Variants of a minibinder against a Pseudomonadota response regulator

The target was a Pseudomonadota response regulator containing a CheY-like receiver domain and an HTH DNA-binding domain.

Target sequence (possibly a single domain): MSQVNYPIRILLVDDHIVVRAGYRRLIERQSHLQIVAEASNGEIGYQLYIQHQPDVIVMDLSMPGRGGITTIQRLSSRTNKARVLVFSMHEEPIFAEHALLAGASGYITKSSAPEVLVEAIERVAQGEMYLGNDIAQKLALHSVLNNASTGIKNLSTREFEVFRLLAEGLSTTDIAAQLAVSHKTIANYYSQIRQKLNVNNTAELIRLAIRHGIVKI

Starting binder sequence: SMEALKRMVRRVIRAFSVQEKREVLAEIREGLAAAEASGDDSEYQREQISFMKDAIAFLEEQIRAAQ

The two are predicted to dock like this:
Amino acid sequence: MSQVNYPIRILLVDDHIVVRAGYRRLIERQSHLQIVAEASNGEIGYQLYIQHQPDVIVMDLSMPGRGGITTIQRLSSRTNKARVLVFSMHEEPIFAEHALLAGASGYITKSSAPEVLVEAIERVAQGEMYLGNDIAQKLALHSVLNNASTGIKNLSTREFEVFRLLAEGLSTTDIAAQLAVSHKTIANYYSQIRQKLNVNNTAELIRLAIRHGIVKI
Amino acid sequence: SMEALKRMVRRVIRAFSVQEKREVLAEIREGLAAAEASGDDSEYQREQISFMKDAIAFLEEQIRAAQ
């Protein structure tokens, strides 16, 4: 078992300047933690990870453009050593499920007490999986109550991202532009999503998303 | 929720020294100016601007109360 070297080197990825400013100082007050870089989006965060080789990446999921879950998957596919701790506004278990499937090493919500972030960073740096207590309870309940009846957990990472954007009201043209893929590629994803979710149209897709808390009304 | 996030960030900021609060305030003011200059009128950007304004007001009150 490798031992964690101090200070623990952290990359903070979040496009909320207030979150970065506040939590940067919280993290830096801990003599055993050091922020080595900050990014306001996942693409820059990916590049800074390669450059700085941090021990832990603290990553937001709600950044505009390419989603944070896709960035987690990119990091995990290139190296098995990426330790991503998600720090998210999304409290619904389906987001945590997809983040973990993409390779995240932990998931906590931004509603958590600030001390939870420090603890989570420490545990993830040691190679542990860390789930905030509220998310862990919701995941356990979700697993018991929502077994095979929902296809959302069976969506690929890219399908889940497209599903979320569709549910938020973006057109397939807008999604194709935002994800930098062809319109045909989005049409294929839409077809696969409809099949996996057993929905016939966008209205049914949106109702499913609302029911599972993926979009707010 | 955004209100929960604001509450947690305020808890973090409250623990800062007056000098640290001034430094964070300056950084957030700079970010607000940049955001307002961007011309981005999206709901996401409006929420970010609102969050920055709330944080600035809180920091100003905290700094004033410490004098």
């Amino acid at each position: 078992m490798s031992q964690v070297n101090y200070p623990i080197r952290i990359l903070l990825v979040d496009d909320h300047i207030v979150v970065r400013a506040g939590y940067r100082r919280l993290i830096e007050r801990q003599s055993h933690l050091q922020i080595v870089a900050e990014a306001s989006n996942g693409e820059i965060g990916y590049q800074l990870y390669i450059q700085h080789q941090p021990d832990v990446i603290v990553m937001d999921l709600s950044m505009p453009g390419r989603g944070g879950i896709t960035t987690i998957q990119r990091l995990s596919s290139r190296t098995n050593k990426a330790r991503v701790l998600v720090f998210s506004m999304h409290e619904e278990p389906i987001f945590a499920e997809h983040a973990l499937l993409a390779g995240a090493s932990g998931y906590i919500t931004k509603s958590s007490a600030p001390e939870v972030l420090v603890e989570a960073i420490e545990r993830v740096a040691q190679g542990e999986m860390y789930l905030g207590n509220d998310i862990a309870q919701k995941l356990a309940l979700h697993s018991v109550l929502n077994n095979a009846s929902t296809g959302i957990k069976n969506l690929s990472t890219r399908e889940f991202e497209v599903f979320r954007l569709l549910a938020e009201g973006l057109s397939t043209t807008d999604i194709a532009a935002q994800l930098a893929v062809s319109h045909k590629t989005i049409a294929n994803y839409y077809s696969q999503i409809r099949q996996k979710l057993n929905v016939n149209n966008t209205a049914e897709l949106i109702r499913l998303a609302i029911r599972h808390g993926i979009v707010k009304i | 929720s955004m209100e929960a996030l604001k509450r947690m960030v305020r808890r973090v900021i409250r623990a800062f020294s007056v000098q640290e609060k001034r430094e964070v305030l300056a950084e957030i003011r700079e970010g607000l100016a940049a955001a307002e200059a961007s011309g981005d009128d999206s709901e996401y950007q409006r929420e970010q601007i609102s969050f920055m304004k709330d944080a600035i007001a809180f920091l100003e009150e905290q700094i004033r109360a410490a004098q």

All structures and binding effects here are model predictions, and experiments might show otherwise.

Design 1 combined L5R in binder helix 1 with E20Y in helix 2. L5 had rested against target V19, M89 and K110, while E20 had touched target R25 and formed a salt bridge with R29. Predicted affinity decreased sharply from the start, and no reliable pose emerged. Burying a charge and losing the salt bridge could both have contributed.

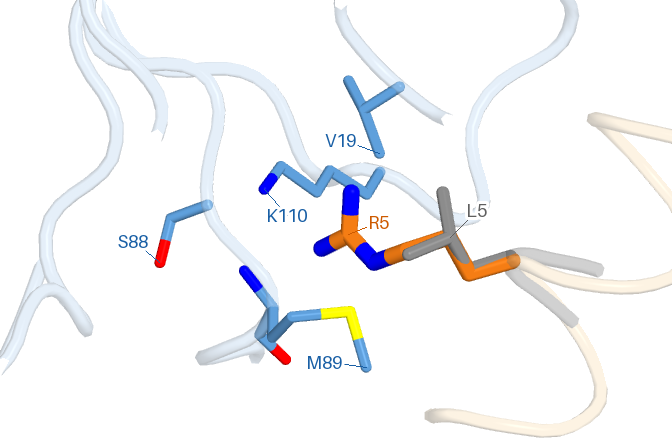
L5R overlaid on the earlier pose near target V19, M89 and K110, with the old side chain gray, the new one orange and target residues blue. Only one of the repeated predictions is pictured each time, with dashes for its possible hydrogen bonds; the text counts only contacts that most of the models share.

Design 2 made the mutation F51L in helix 3 of the starting binder, where the ring had contacted target H16, V18 and V19. This was predicted to impair binding. The binder could not be placed with confidence, leaving the cause unclear.

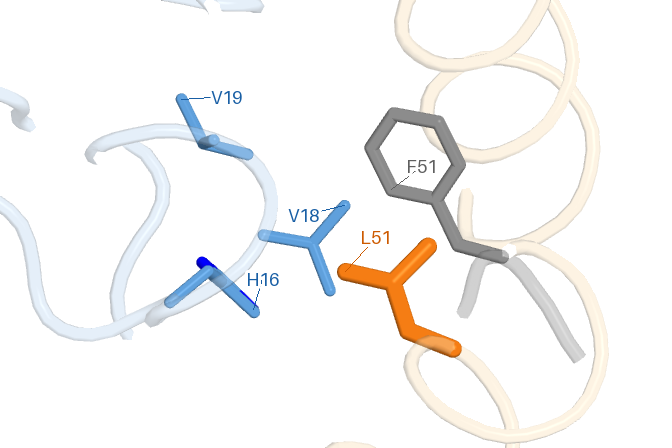
F51L beside target H16, V18 and V19.

Design 3 introduced F16E in the loop after helix 1, replacing a ring that lay against target G22 and R25. It was expected to reduce affinity greatly. No dependable pose resulted, but a carboxylate probably suited the nonpolar surface around target G22 poorly, despite the arginines nearby.

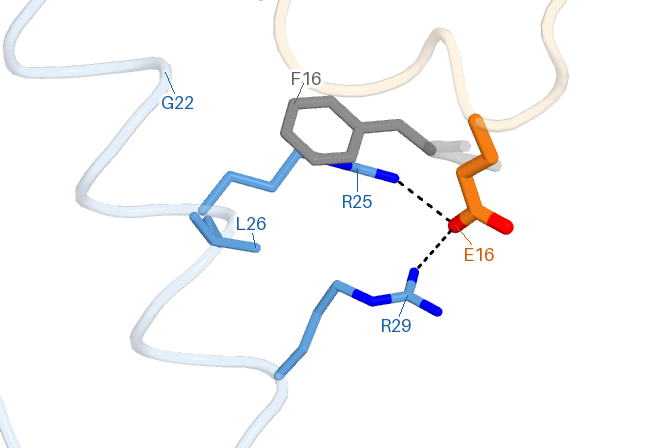
F16E with target G22, R25, L26 and R29.

Design 4 paired R11A with A15G in helix 1. R11 had contacted target P114 and formed a salt bridge with E115, and A15 had grazed target R29. Predicted affinity decreased relative to the start, and the pose was uncertain. The lost charge pair or glycine's weak helix propensity may have been responsible.

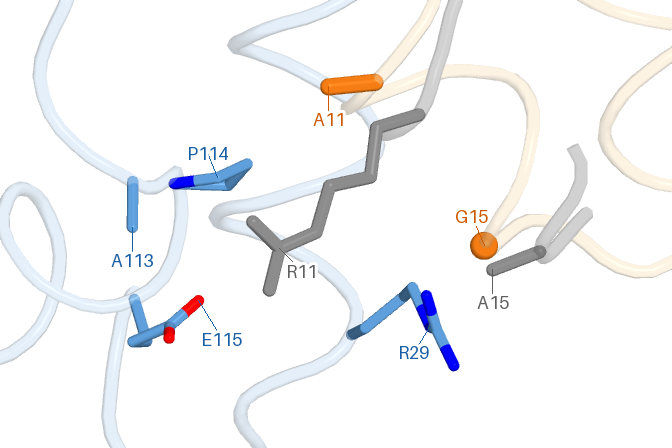
R11A and A15G near target R29, P114 and E115.

Design 5 combined F16L and F51L, replacing the rings that met target G22 and R25, and H16, V18 and V19, respectively. The pair was predicted to improve binding greatly, making this the best design so far. L16 reached target L26, and L51 retained target H16 and V18. Helix 1 contacts shifted: M8 gained target V19 and Y23, L5 exchanged target V19 for H16, and binder M2 and A4 lost their contacts. Since F51L alone had been unfavorable, F16L probably drove the gain, perhaps by letting helix 1 settle differently. Both mutations were carried forward.

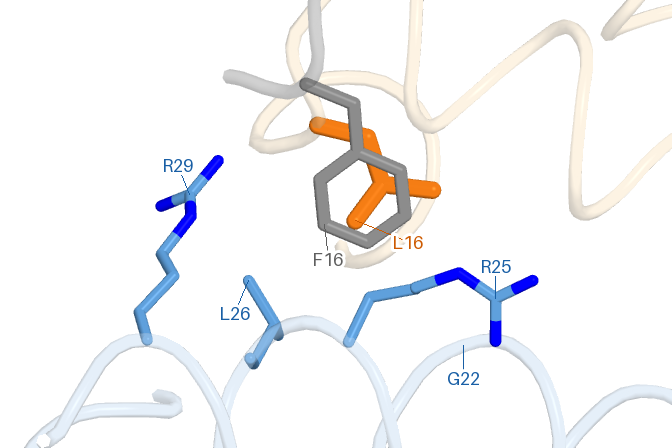
F16L with target G22, R25, L26 and R29.

Design 6 added E20D, shortening the acidic side chain that touched target R25 and paired with R29. The mutation was expected to reduce affinity. D20 kept both interactions, but binder A15 lost its backbone hydrogen bond to target R29, suggesting that the shorter acid held this arginine less favorably.

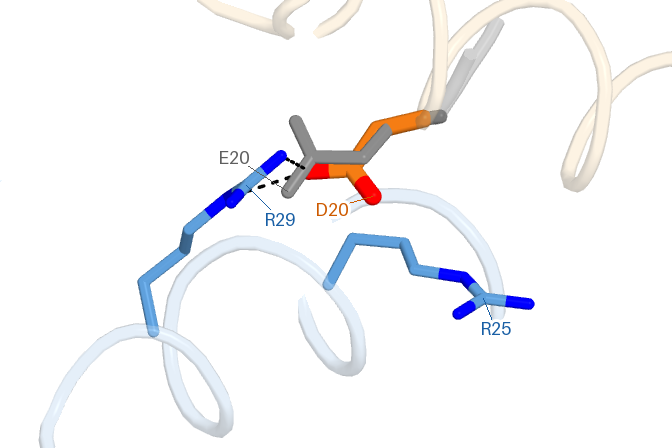
E20D beside target R25 and R29.

Design 7 made the same E20D mutation together with E27L, further along helix 2, where the glutamate had formed salt bridges with target R24 and R25. Against design 5, predicted affinity decreased steeply. L27 touched only target A21, and D20 no longer paired with target R29. The loss exceeded that from E20D alone, pointing to a role for the charge at position 27.

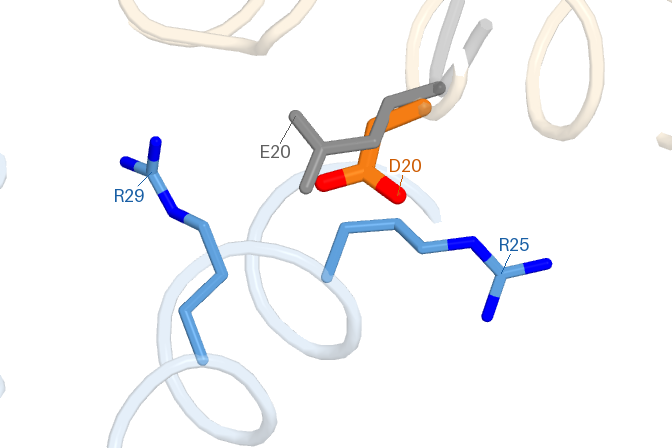
E20D in design 7, with target R25 and R29.

Design 8 carried A15G and E27K, altering the residue whose backbone bonded to target R29 and the acid that paired with target R24 and R25. These mutations were predicted to impair binding severely. G15 kept the hydrogen bond, whereas K27 only brushed target I17 and A21. Lost salt bridges and repulsion from the arginines were plausible causes, though glycine may also have loosened helix 1.

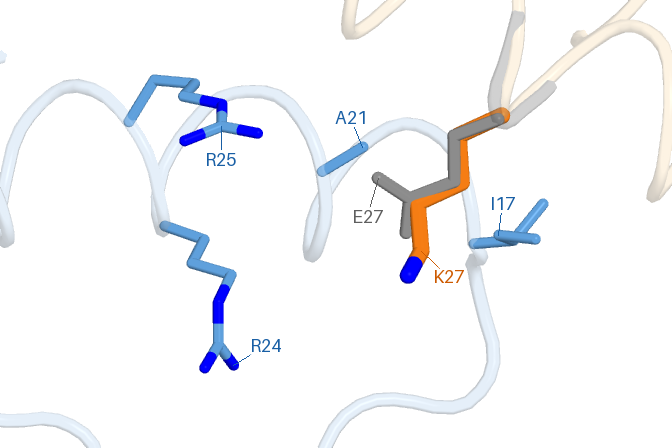
E27K near target I17, A21, R24 and R25.

Design 9 introduced A15L and S50D. A15 had engaged target R29 through its backbone, and S50 in helix 3 had made no consistent target contact. Predicted affinity increased, and this became the best design so far. L15 preserved the hydrogen bond and reached target P114, while D50 still lacked a steady partner. The added nonpolar contact offered an explanation, although neither mutation was tested alone.

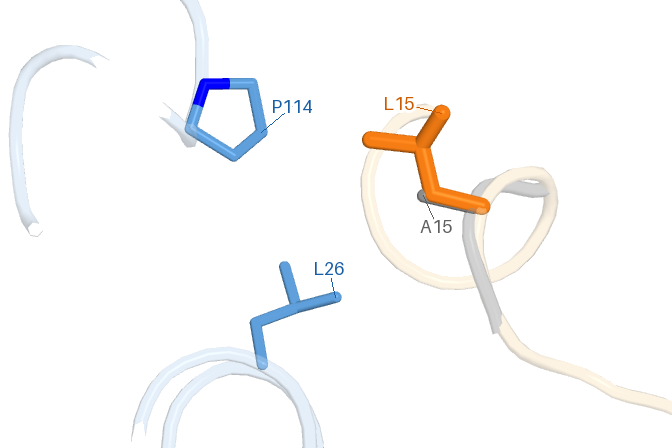
A15L beside target L26 and P114.

Design 10 made Q48T in helix 3, where the glutamine had hydrogen bonded to the backbone of target D15. This was expected to reduce affinity. T48 merely skimmed target H16 and was probably too short to make the bond.

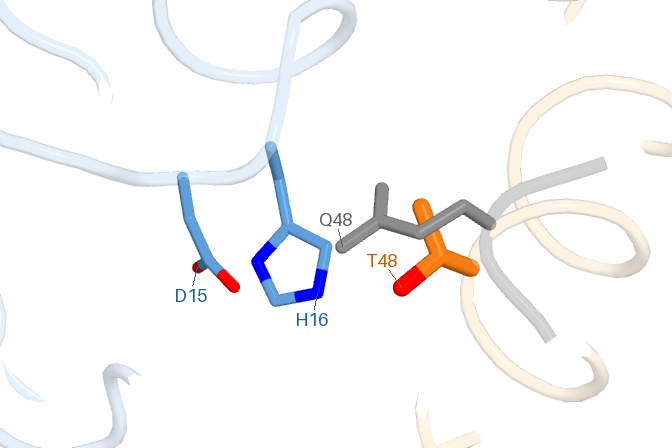
Q48T with target D15 and H16.

Design 11 enlarged a helix 1 side chain through V12L, at a position touching target G22, Y23 and L26. The mutation was expected to enhance affinity over design 9 and was carried forward. L12 met the same residues, while M8 lost target Y23 and L51 lost target V18. Leucine may have filled the space over target G22 more fully, but the contacts alone did not explain the gain.

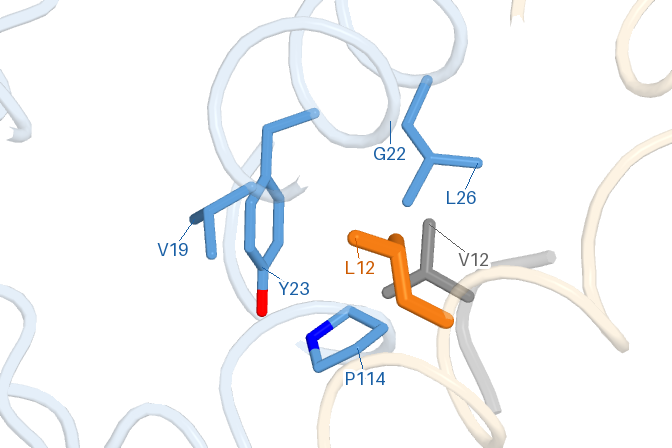
V12L among target V19, G22, Y23, L26 and P114.

Design 12 combined L16K and E20G, replacing the loop leucine against target L26 and the glutamate beside target R25 and R29. Predicted affinity decreased greatly, and the model found no convincing pose. A charge on a nonpolar patch, the missing salt bridge and a more flexible helix 2 were all possible reasons.

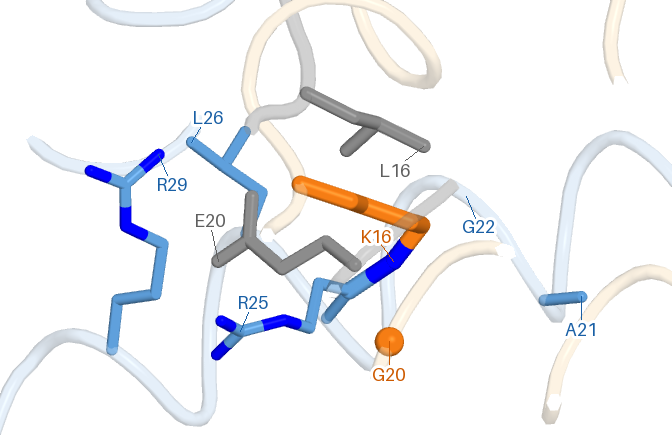
L16K and E20G near target G22, R25, L26 and R29.

Design 13 paired the reversion L12V, facing target G22, Y23 and L26, with Y44A in helix 3. Y44 had hydrogen bonded to target D15 and leaned on P64. Together they were predicted to impair binding strongly. V12 kept its partners and the contacts lost in design 11 returned, but A44 made no stable contact. The drop outweighed the earlier gain from V12L, suggesting that removing the tyrosine was also costly.

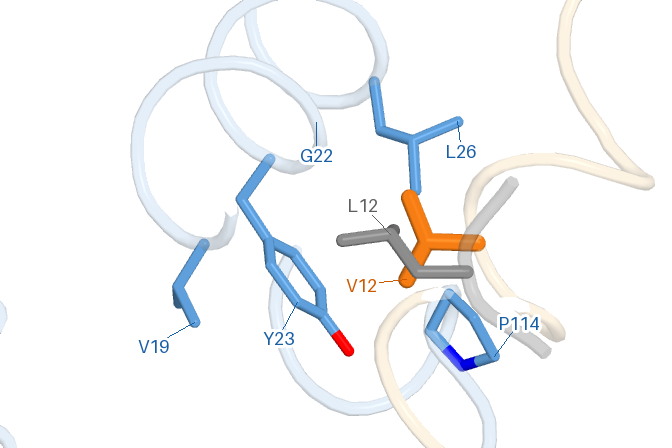
L12V with target G22, Y23 and L26.

Design 14 placed aromatic rings at the end of helix 1 and in the loop through L15F and L16Y. L15 had engaged target R29 and P114, and L16 had touched target L26. Predicted affinity decreased markedly. F15 contacted target L26 and P114 but lost the bond to R29. Y16 lay against target G22 and R25, as F16 once had, and hydrogen bonded to the G22 backbone. Binder L12 lost target L26 and binder V24 lost target A21, so the rings may have crowded their neighbors out of position.

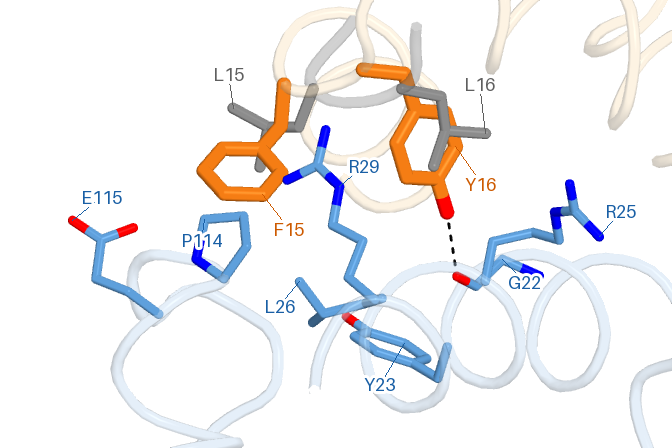
L15F and L16Y near target G22, R25, L26, R29 and P114.

Design 15 carried M8A and L12K in helix 1. M8 had nestled against target V19, M89 and K110, and L12 against target G22, Y23 and L26. The pair was expected to reduce affinity drastically. The pose was unresolved, but a cavity at position 8 or a buried charge at position 12 could have accounted for the result.

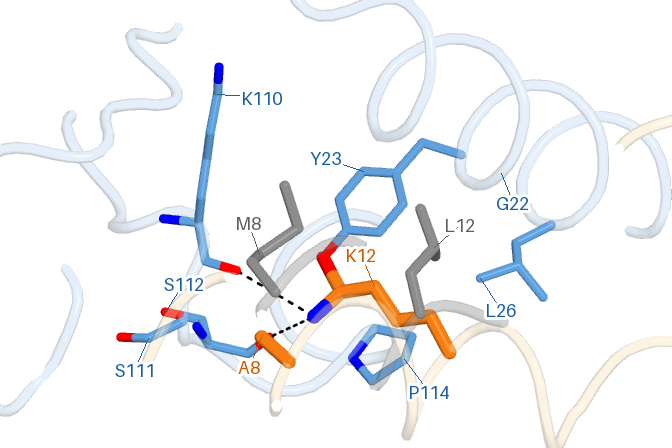
L12K and M8A near target G22, Y23, L26 and K110.

Design 16 combined L12R, at that same nonpolar site, with E27S, replacing the partner of target R24 and R25. It was predicted to impair binding severely and gave no trustworthy pose. Arginine probably fitted the site poorly, and serine could not supply the salt bridges, though their effects were not separated.

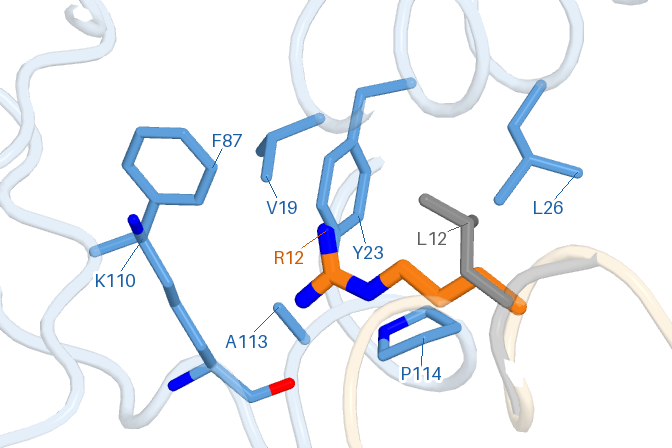
L12R overlaid on the earlier pose near target V19, Y23, L26 and P114.

The best design overall was design 11, which carried V12L, A15L, F16L, S50D and F51L and had far higher predicted affinity than the start.

Final binder sequence: SMEALKRMVRRLIRLLSVQEKREVLAEIREGLAAAEASGDDSEYQREQIDLMKDAIAFLEEQIRAAQ

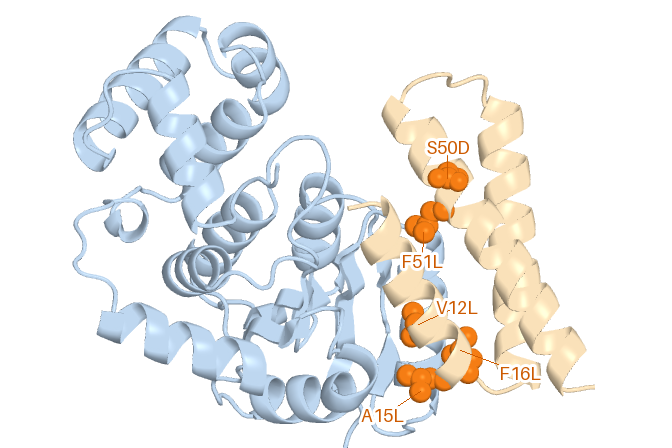
The final complex, with the target pale blue, the binder pale orange and side chains that differ from the start as orange spheres.

Overall, the predictions favored leucines at binder positions 12, 15 and 16, covering the nonpolar patch formed by target G22, Y23, L26 and P114. Beside it, they favored glutamates at binder positions 20 and 27, long enough to pair with target R24, R25 and R29. In helix 3, they favored the reach and hydrogen bonding of Y44 and Q48 toward target D15. Binder L5 and M8 supplied nonpolar contacts near target M89, and binder R11 paired with target E115, although these three were changed only alongside other residues. Neither D50 nor L51 was shown to help by itself. Designs with charges at positions 5, 12 or 16, aromatic rings at both 15 and 16, glycine in the helices, or shortened or missing acids opposite the target arginines all had lower predicted affinity.